The target is cell division protein ZapA from an Acidobacteriota bacterium: MPQDSSNVTNVEIHGLTYAVRSSLEPDVVNKYAAHVEKKMMDVETDEKAPTDSLKVAVLAALNITDEYFSSEGADQSVMRQVLKQVENLEKLIDEALASHA

The starting antibody Fv, with its heavy chain (HC) and light chain (LC) each numbered sequentially, is: VH: DVQLQESGPSLVKPSQTLSLTCSVTGDSVSSNVWSWIRKFPGNRLEYMGYVNTSGKTYYNPSLKSRISITRDTSKNQYYLDLNSVTTEDTATYYCANYGLRYWGQGTLVTVSA VL: DIVLTQSPATLSVTPGNSVSLSCRASQSVDGTLHWYQQKSHESPRLLIKFASESLSGIPSRFSGSGSGTDFTLSINSVETEDFGMYFCQQHYEMPRTFGGGTKLEIK

Predicted complex (target, then binder):
Amino acid sequence: MPQDSSNVTNVEIHGLTYAVRSSLEPDVVNKYAAHVEKKMMDVETDEKAPTDSLKVAVLAALNITDEYFSSEGADQSVMRQVLKQVENLEKLIDEALASHA
Amino acid sequence: DVQLQESGPSLVKPSQTLSLTCSVTGDSVSSNVWSWIRKFPGNRLEYMGYVNTSGKTYYNPSLKSRISITRDTSKNQYYLDLNSVTTEDTATYYCANYGLRYWGQGTLVTVSA
Amino acid sequence: DIVLTQSPATLSVTPGNSVSLSCRASQSVDGTLHWYQQKSHESPRLLIKFASESLSGIPSRFSGSGSGTDFTLSINSVETEDFGMYFCQQHYEMPRTFGGGTKLEIK
Repeated sequence: MPQDSSNVTNVEIHGLTYAVRSSLEPDVVNKYAAHVEKKMMDVETDEKAPTDSLKVAVLAALNITDEYFSSEGADQSVMRQVLKQVENLEKLIDEALASHA
Repeated sequence: DVQLQESGPSLVKPSQTLSLTCSVTGDSVSSNVWSWIRKFPGNRLEYMGYVNTSGKTYYNPSLKSRISITRDTSKNQYYLDLNSVTTEDTATYYCANYGLRYWGQGTLVTVSA
Repeated sequence: DIVLTQSPATLSVTPGNSVSLSCRASQSVDGTLHWYQQKSHESPRLLIKFASESLSGIPSRFSGSGSGTDFTLSINSVETEDFGMYFCQQHYEMPRTFGGGTKLEIK
């Protein structure tokens, strides 16, 4: 029987402490928190950065979301290239068949 | 744009409390995390602490119970109180945001009899 | 506390020459190390964040490198406006700490 989350890991992000309840190991939760912290600091140190912590957090979340979709978009790009190669092969086969007909 | 301005006395006697004000414009004091830093003669910089969006604080252990950072959201200001000062507390005091991107101009406080 | 050791303490240079400033941390700070410039009677100015990322408006002659414990700020073709103090600062853990500084002065 899976053991549902009783792990609570306390993390500090941008001067606030959050109790994170999950099935994840504390080391993984701390790694996630450190990534969020870095992204918030990246936003906050930008020349045109907002100073409101909520806005900083929302912009950090958008940057993390962009990382996610950029990784997903790269996967789709690879698949698109594969499909293009299949189409090119089909054309070559069709041309070969037509010349022997 | 965020701007920070320190104000307070430039001379404080030993054993007294050093009290400084940081006036913030271009941002709400209640909406961010704000820091105090000081620079000693000889160019040593020391991070003193912060006050966060819920009004809770972090203090550098080197200052222990001598330091207090508070805020007044209606005046859009936050404050530094440093108790029981000695000549070793002579420094230029800066307010800054959490990420230390925006700094005030600094104010020199001399502790002398 | 993480101790940041900067060297040299003073660096004399003729404008036009290039220099490198060193910052060594007493333990790993990964890439969470920042470089500041401070001229006389001014507040610190952030030049490089996260070891190698330049802020907008910082001249391209400033660059940073390193990770872990060893970090370098490079100034290619020093200009007269670059003279002043340079500090490294770690934002890896509390308390935040600063290096002792390198004074860049005209030779």

All structures and binding outcomes here are computed predictions, not laboratory measurements.

What happens when HC Y102W puts a larger ring in CDR-H3?

Result: The mutation is predicted to be tolerated, with no real gain. Tyrosine hydrogen bonds to the backbone of target E47, whereas tryptophan only grazes target E44. That bond appears dispensable, and the starting design remains the parent.

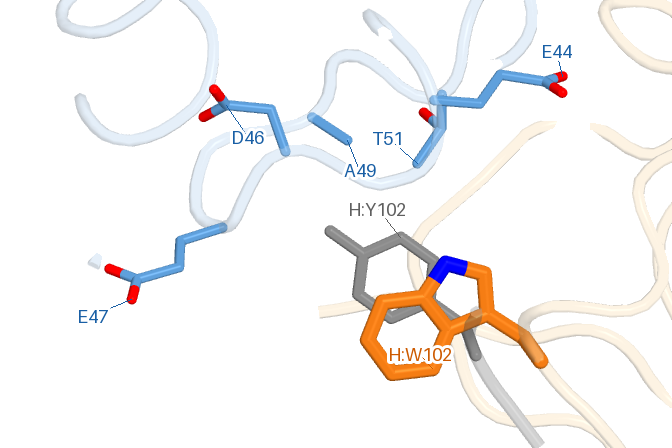
HC Y102W is shown near target E44, E47 and T51, with the old side chain gray, the new one orange and target residues blue. Each close-up shows one of several predicted models, with close polar atoms joined by dashes; the text counts only contacts that most of the models share.

What if HC S54G and LC D30G remove side chains from CDR-H2 and CDR-L1?

Result: Predicted binding is essentially unchanged. HC S54 only brushes target L16, and LC D30 has no lasting contact with the target. Neither glycine engages it, so little seems lost or gained, and the parent stays.

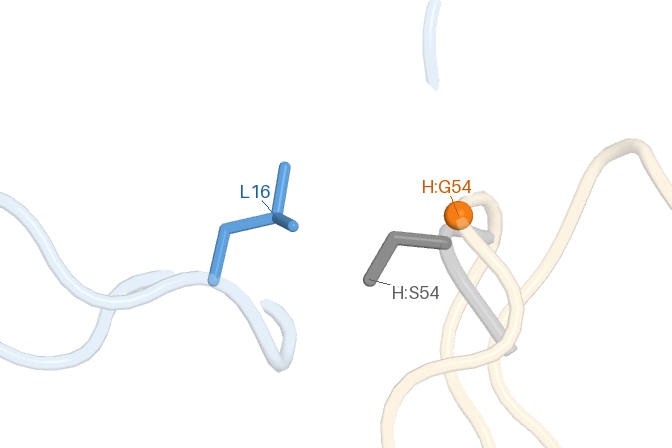
HC S54G is shown beside target L16.

How does a design fare with HC Y58K in CDR-H2 and HC R101L in CDR-H3?

Result: It is predicted to bind more tightly. HC Y58 has no persistent target contact, but lysine forms a salt bridge with target E12. Leucine at HC 101 rests against target T45, as arginine does. Nearby, HC Y98 gains hydrogen bonds to target E12 and the G15 backbone, while LC K49 loses its bond to target T45 and settles against M41.

The new charge pair is a plausible source of the gain, though the mutations are not tested separately. Both carry forward in the new parent.

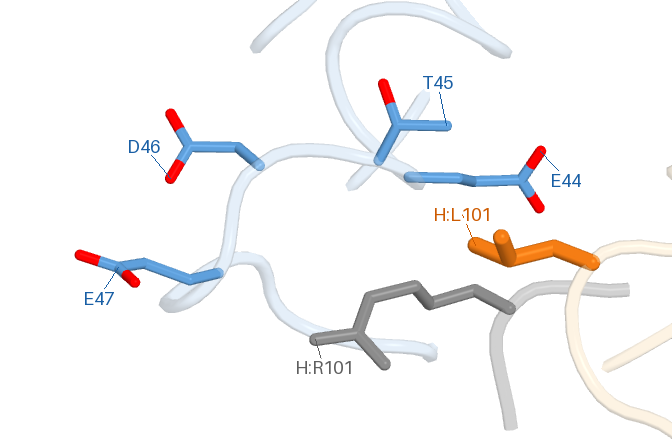
HC R101L is shown with target E44, T45, D46 and E47.

What follows from placing asparagine in CDR-H1 and CDR-H3, with HC S31N and HC Y98N?

Result: This design comes out far behind in the prediction, and the model cannot place it reliably on the target. In the parent, HC S31 lies against target D52 and hydrogen bonds to S53. HC Y98 covers target H14 and G15 while bonding to E12 and the G15 backbone. Asparagine cannot match that ring's reach or surface, a possible explanation, but either mutation could be responsible. Both are dropped.

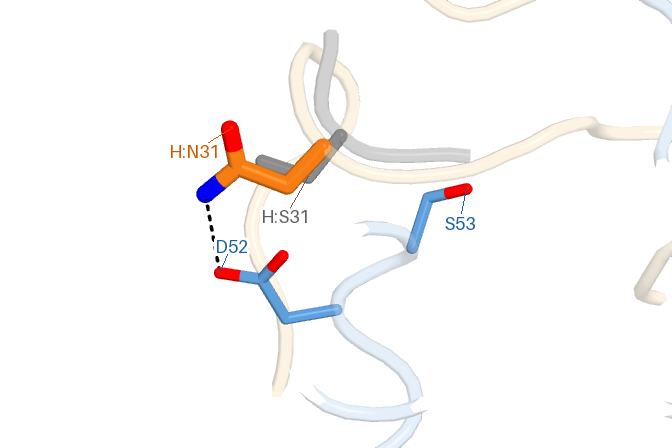
HC S31N is shown with target D52 and S53.

And what about adding positive charge through HC Y98K and, in CDR-L2, LC L55R?

Result: The pair is computed to be strongly unfavorable, again with no trustworthy binding arrangement. It removes the ring over target H14 and G15, along with the leucine against target T45. Lysine might seem suited to the nearby target E12, but it offers no flat face. Both designs lacking HC Y98 fall sharply, which suggests the tyrosine matters, although each carries another mutation. The parent is kept.

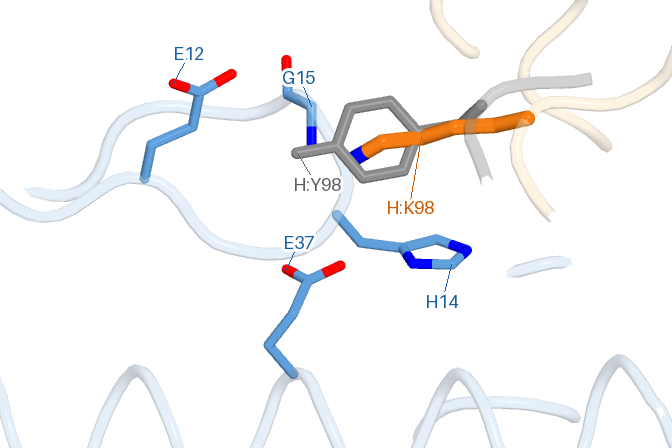
HC Y98K is shown among target E12, H14, G15 and E37.

What comes of changing position 50 in both chains, with HC Y50F and LC F50V?

Result: The mutations are predicted to be severely damaging, and no dependable complex emerges. HC Y50, in CDR-H2, lies against target E12 and G15 and hydrogen bonds to E12; phenylalanine lacks the hydroxyl for that bond. LC F50, in CDR-L2, covers target K38 and M41 on a helix, which valine may be too short to do. Their effects cannot be separated, and neither is kept.

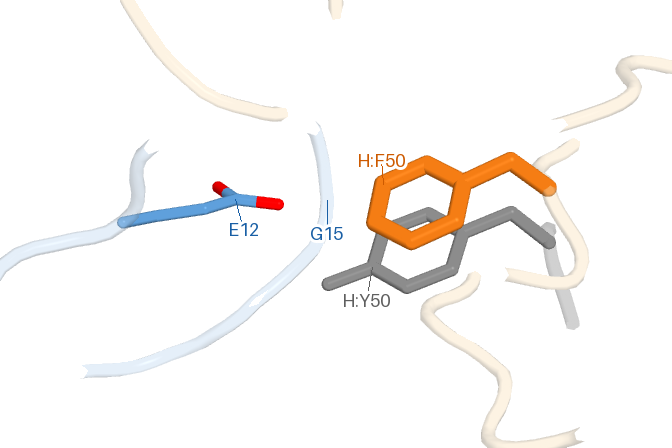
HC Y50F is shown with target E12 and G15.

Suppose both positions take leucine instead, as HC Y50L and LC F50L?

Result: This design is predicted to bind more weakly than the parent, though the drop is smaller. HC L50 loses target E12 and only skims G15. LC L50 leaves target K38 and M41 for D42. HC Y98 also shifts from target E12 and G15 toward E37. Hydrophobicity alone apparently does not replace this pair of aromatic residues, so the parent stands.

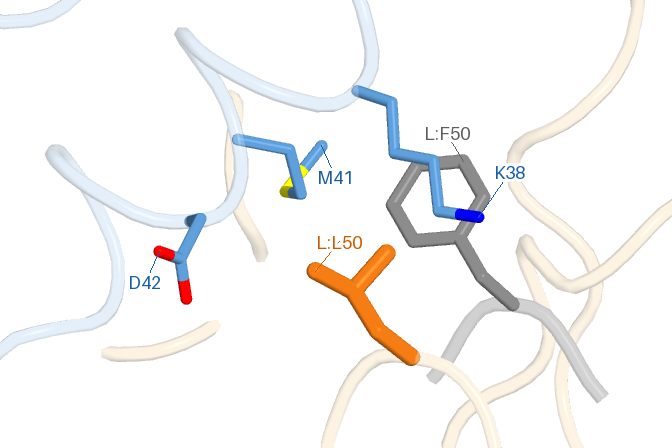
LC F50L is shown with target K38, M41 and D42.

What does HC S54G do on its own?

Result: It comes out level with the parent in the prediction. The faint contact with target L16 disappears, and neighboring HC N52 comes to rest against target G15. This serine seems to contribute little, and the mutation is not carried forward.

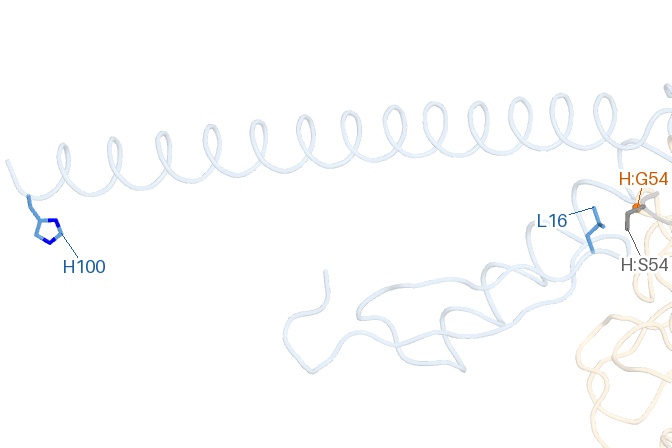
HC S54G is shown with target L16 and H100.

What if polar and nonpolar side chains trade roles, through HC N32L in CDR-H1 and LC L55Q?

Result: The exchange is computed to be unfavorable. HC N32 hydrogen bonds to target S53 and the T51 backbone, whereas leucine can only lean against T51 and D52. LC Q55 replaces a nonpolar contact with target T45 by a bond to its backbone. HC V2 and D27 also lose their contact and hydrogen bond, respectively, with target T51. A loosened hold on that loop may explain the decline, though both mutations could contribute. The parent is retained.

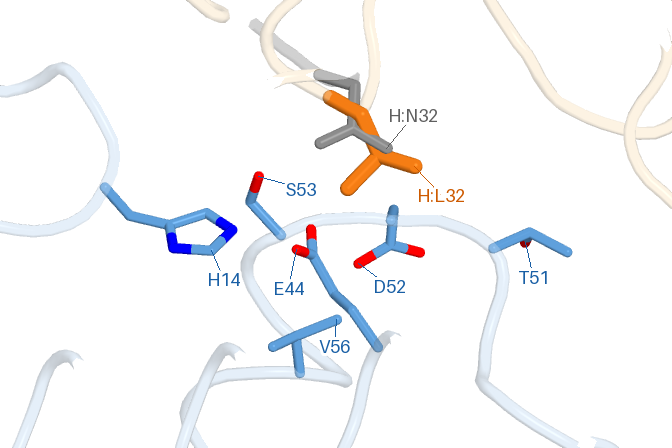
HC N32L is shown near target T51, D52 and S53.

How does CDR-H1 respond to the larger side chains of HC G26Y and HC S31R?

Result: Together they are predicted to be tolerated, without a clear advantage. Tyrosine, like glycine, hardly reaches target T51. Arginine preserves serine's contact with target D52 and its hydrogen bonds to S53. Those bonds involve backbone atoms, which may explain why the side chain can vary. The parent does not change.

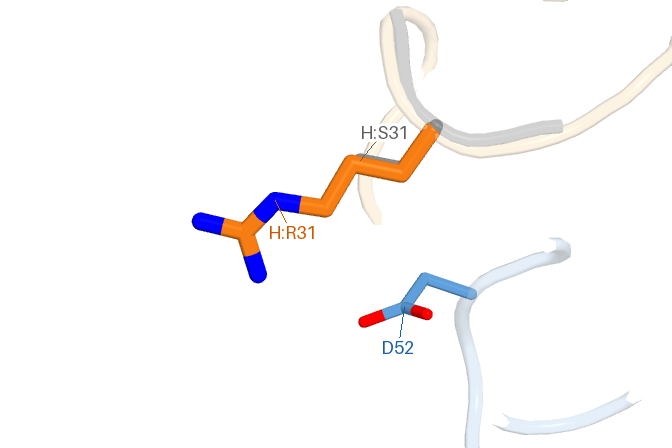
HC S31R is shown beside target D52.

What happens when HC G99R adds a long, charged side chain to CDR-H3?

Result: The mutation is predicted to be advantageous. Glycine merely brushes target M41. Arginine lies along target M41 and E44, forms salt bridges with E37 and E44, and hydrogen bonds to H14. As the only mutation, it earns the credit, probably by occupying space that glycine leaves empty while complementing the acidic surroundings. This design becomes the parent.

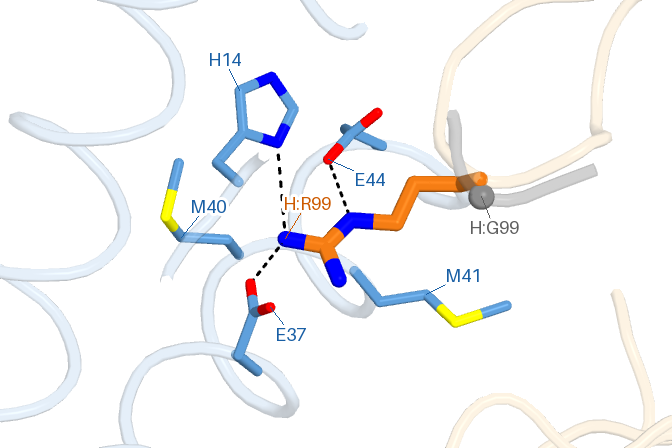
HC G99R is shown among target H14, E37, M40, M41 and E44.

What is the effect of the more polar pair HC Y50Q and HC L101K?

Result: The design comes out behind in the prediction. Glutamine keeps the hydrogen bond to target E12 but loses the ring's close fit against E12 and G15. Lysine keeps contact with target T45 but gives up E44, which leucine touches in this parent, and forms no salt bridge. Lost packing at either position could account for the result, and both mutations are discarded.

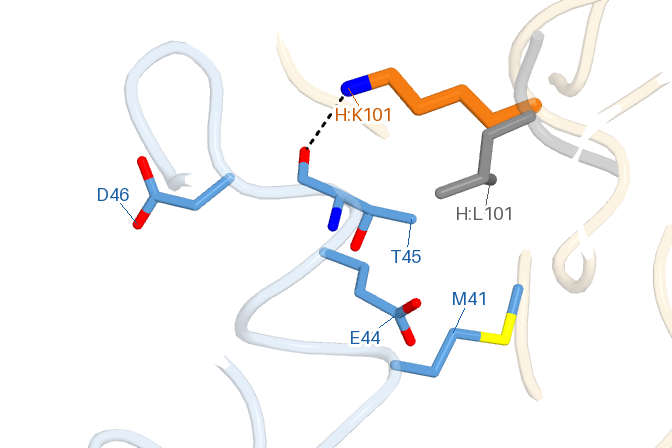
HC L101K is shown with target M41, E44, T45 and D46.

What about a small polar residue there, with HC L101S alone?

Result: Binding is predicted to be weaker. Leucine sits firmly against target E44 and T45, while serine scarcely reaches either. HC Y98 also loses its bond to target E37. This single mutation suggests that the position needs enough nonpolar bulk to meet the helix, so leucine stays.

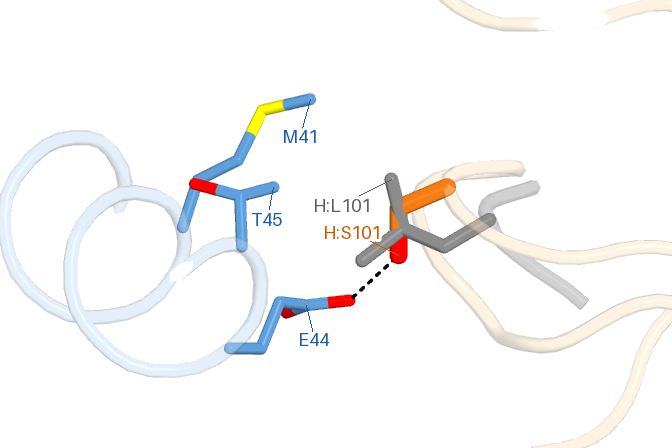
HC L101S is shown with target M41, E44 and T45.

How do HC D27H in CDR-H1 and LC K49Y in the framework affect the design?

Result: The pair is computed to be neutral. Histidine reproduces aspartate's hydrogen bond and contact with target T51. LC Y49 gives up a salt bridge with target D42, but hydrogen bonds to D42 and T45, stays against M41, and removes a positive charge near K38. These changes may roughly cancel, and the parent is unchanged.

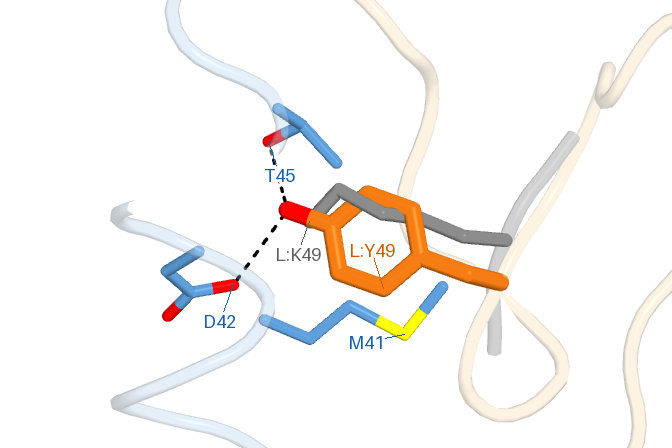
LC K49Y is shown with target M41, D42 and T45.

What if arginine and leucine swap places in CDR-H3, through HC R99L and HC L101R?

Result: The swap is predicted to be highly damaging. HC L99 touches target H14, M41 and E44, but loses the salt bridges and hydrogen bond, and no longer reaches E37. HC R101 keeps target T45 but loses E44. Both positions seem to fit less fully, although the contacts do not establish which drives so large a drop. The parent stays.

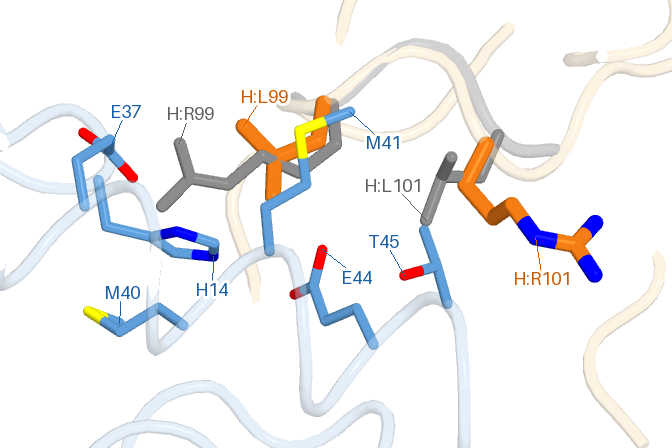
HC R99L and HC L101R are shown with target H14, E37, M40, M41, E44 and T45.

What does HC S31R do when paired with HC R99F?

Result: This design is predicted to bind more tightly than the parent. HC F99 gives up arginine's polar bonds but spreads across target H14, E37, M40, M41 and E44. HC N97 and LC H91 gain hydrogen bonds to target E44 and E37, respectively. HC R31 adds a salt bridge with target D52 and retains the backbone pairing with S53, though HC N32 loses its bond to S53.

Position 99 evidently need not be charged, perhaps because a broad ring fills the site while neighbors satisfy the glutamates. Neither mutation is isolated, and both are kept.

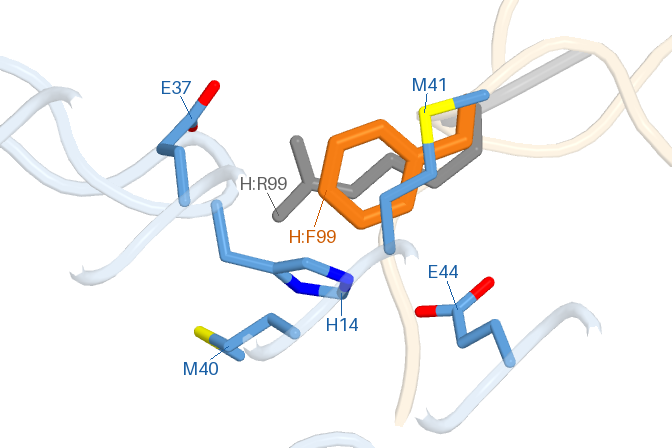
HC R99F is shown among target H14, E37, M40, M41 and E44.

That design is the best overall, carrying HC S31R, Y58K, G99F and R101L relative to the start, and it comes out far ahead of the start in the prediction: VH: DVQLQESGPSLVKPSQTLSLTCSVTGDSVSRNVWSWIRKFPGNRLEYMGYVNTSGKTKYNPSLKSRISITRDTSKNQYYLDLNSVTTEDTATYYCANYFLLYWGQGTLVTVSA VL: DIVLTQSPATLSVTPGNSVSLSCRASQSVDGTLHWYQQKSHESPRLLIKFASESLSGIPSRFSGSGSGTDFTLSINSVETEDFGMYFCQQHYEMPRTFGGGTKLEIK

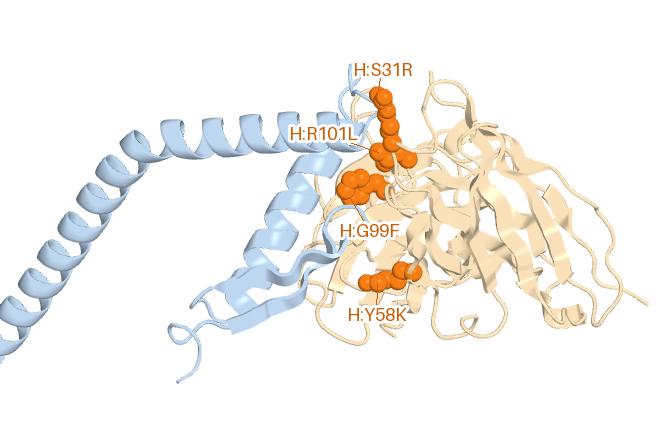
The whole final complex is shown with the target pale blue, the binder pale orange and side chains that differ from the start as orange spheres.

So what does this target want from a binder? Along the target helix from E37 to T45, the predictions favor broad coverage: a large side chain at HC 99, either phenylalanine or arginine, with leucine at HC 101 and phenylalanine at LC 50. Around target E12, H14 and G15, they favor tyrosines at HC 50 and 98, which supply both rings and hydrogen bonds, and lysine at HC 58 for a salt bridge. At target T51 to S53, they favor hydrogen bonding from HC N32 and the backbone of HC 31, where serine or arginine fits.

The predictions argue against shrinking HC L101. On the less certain evidence of paired mutations, they also argue against making it positively charged, placing leucine at HC 99, replacing the aromatic residues at HC 50, HC 98 and LC 50, or losing HC N32 and LC L55. The substitutions tried at HC 26, 27, 54 and 102 and LC 30 and 49 make little predicted difference.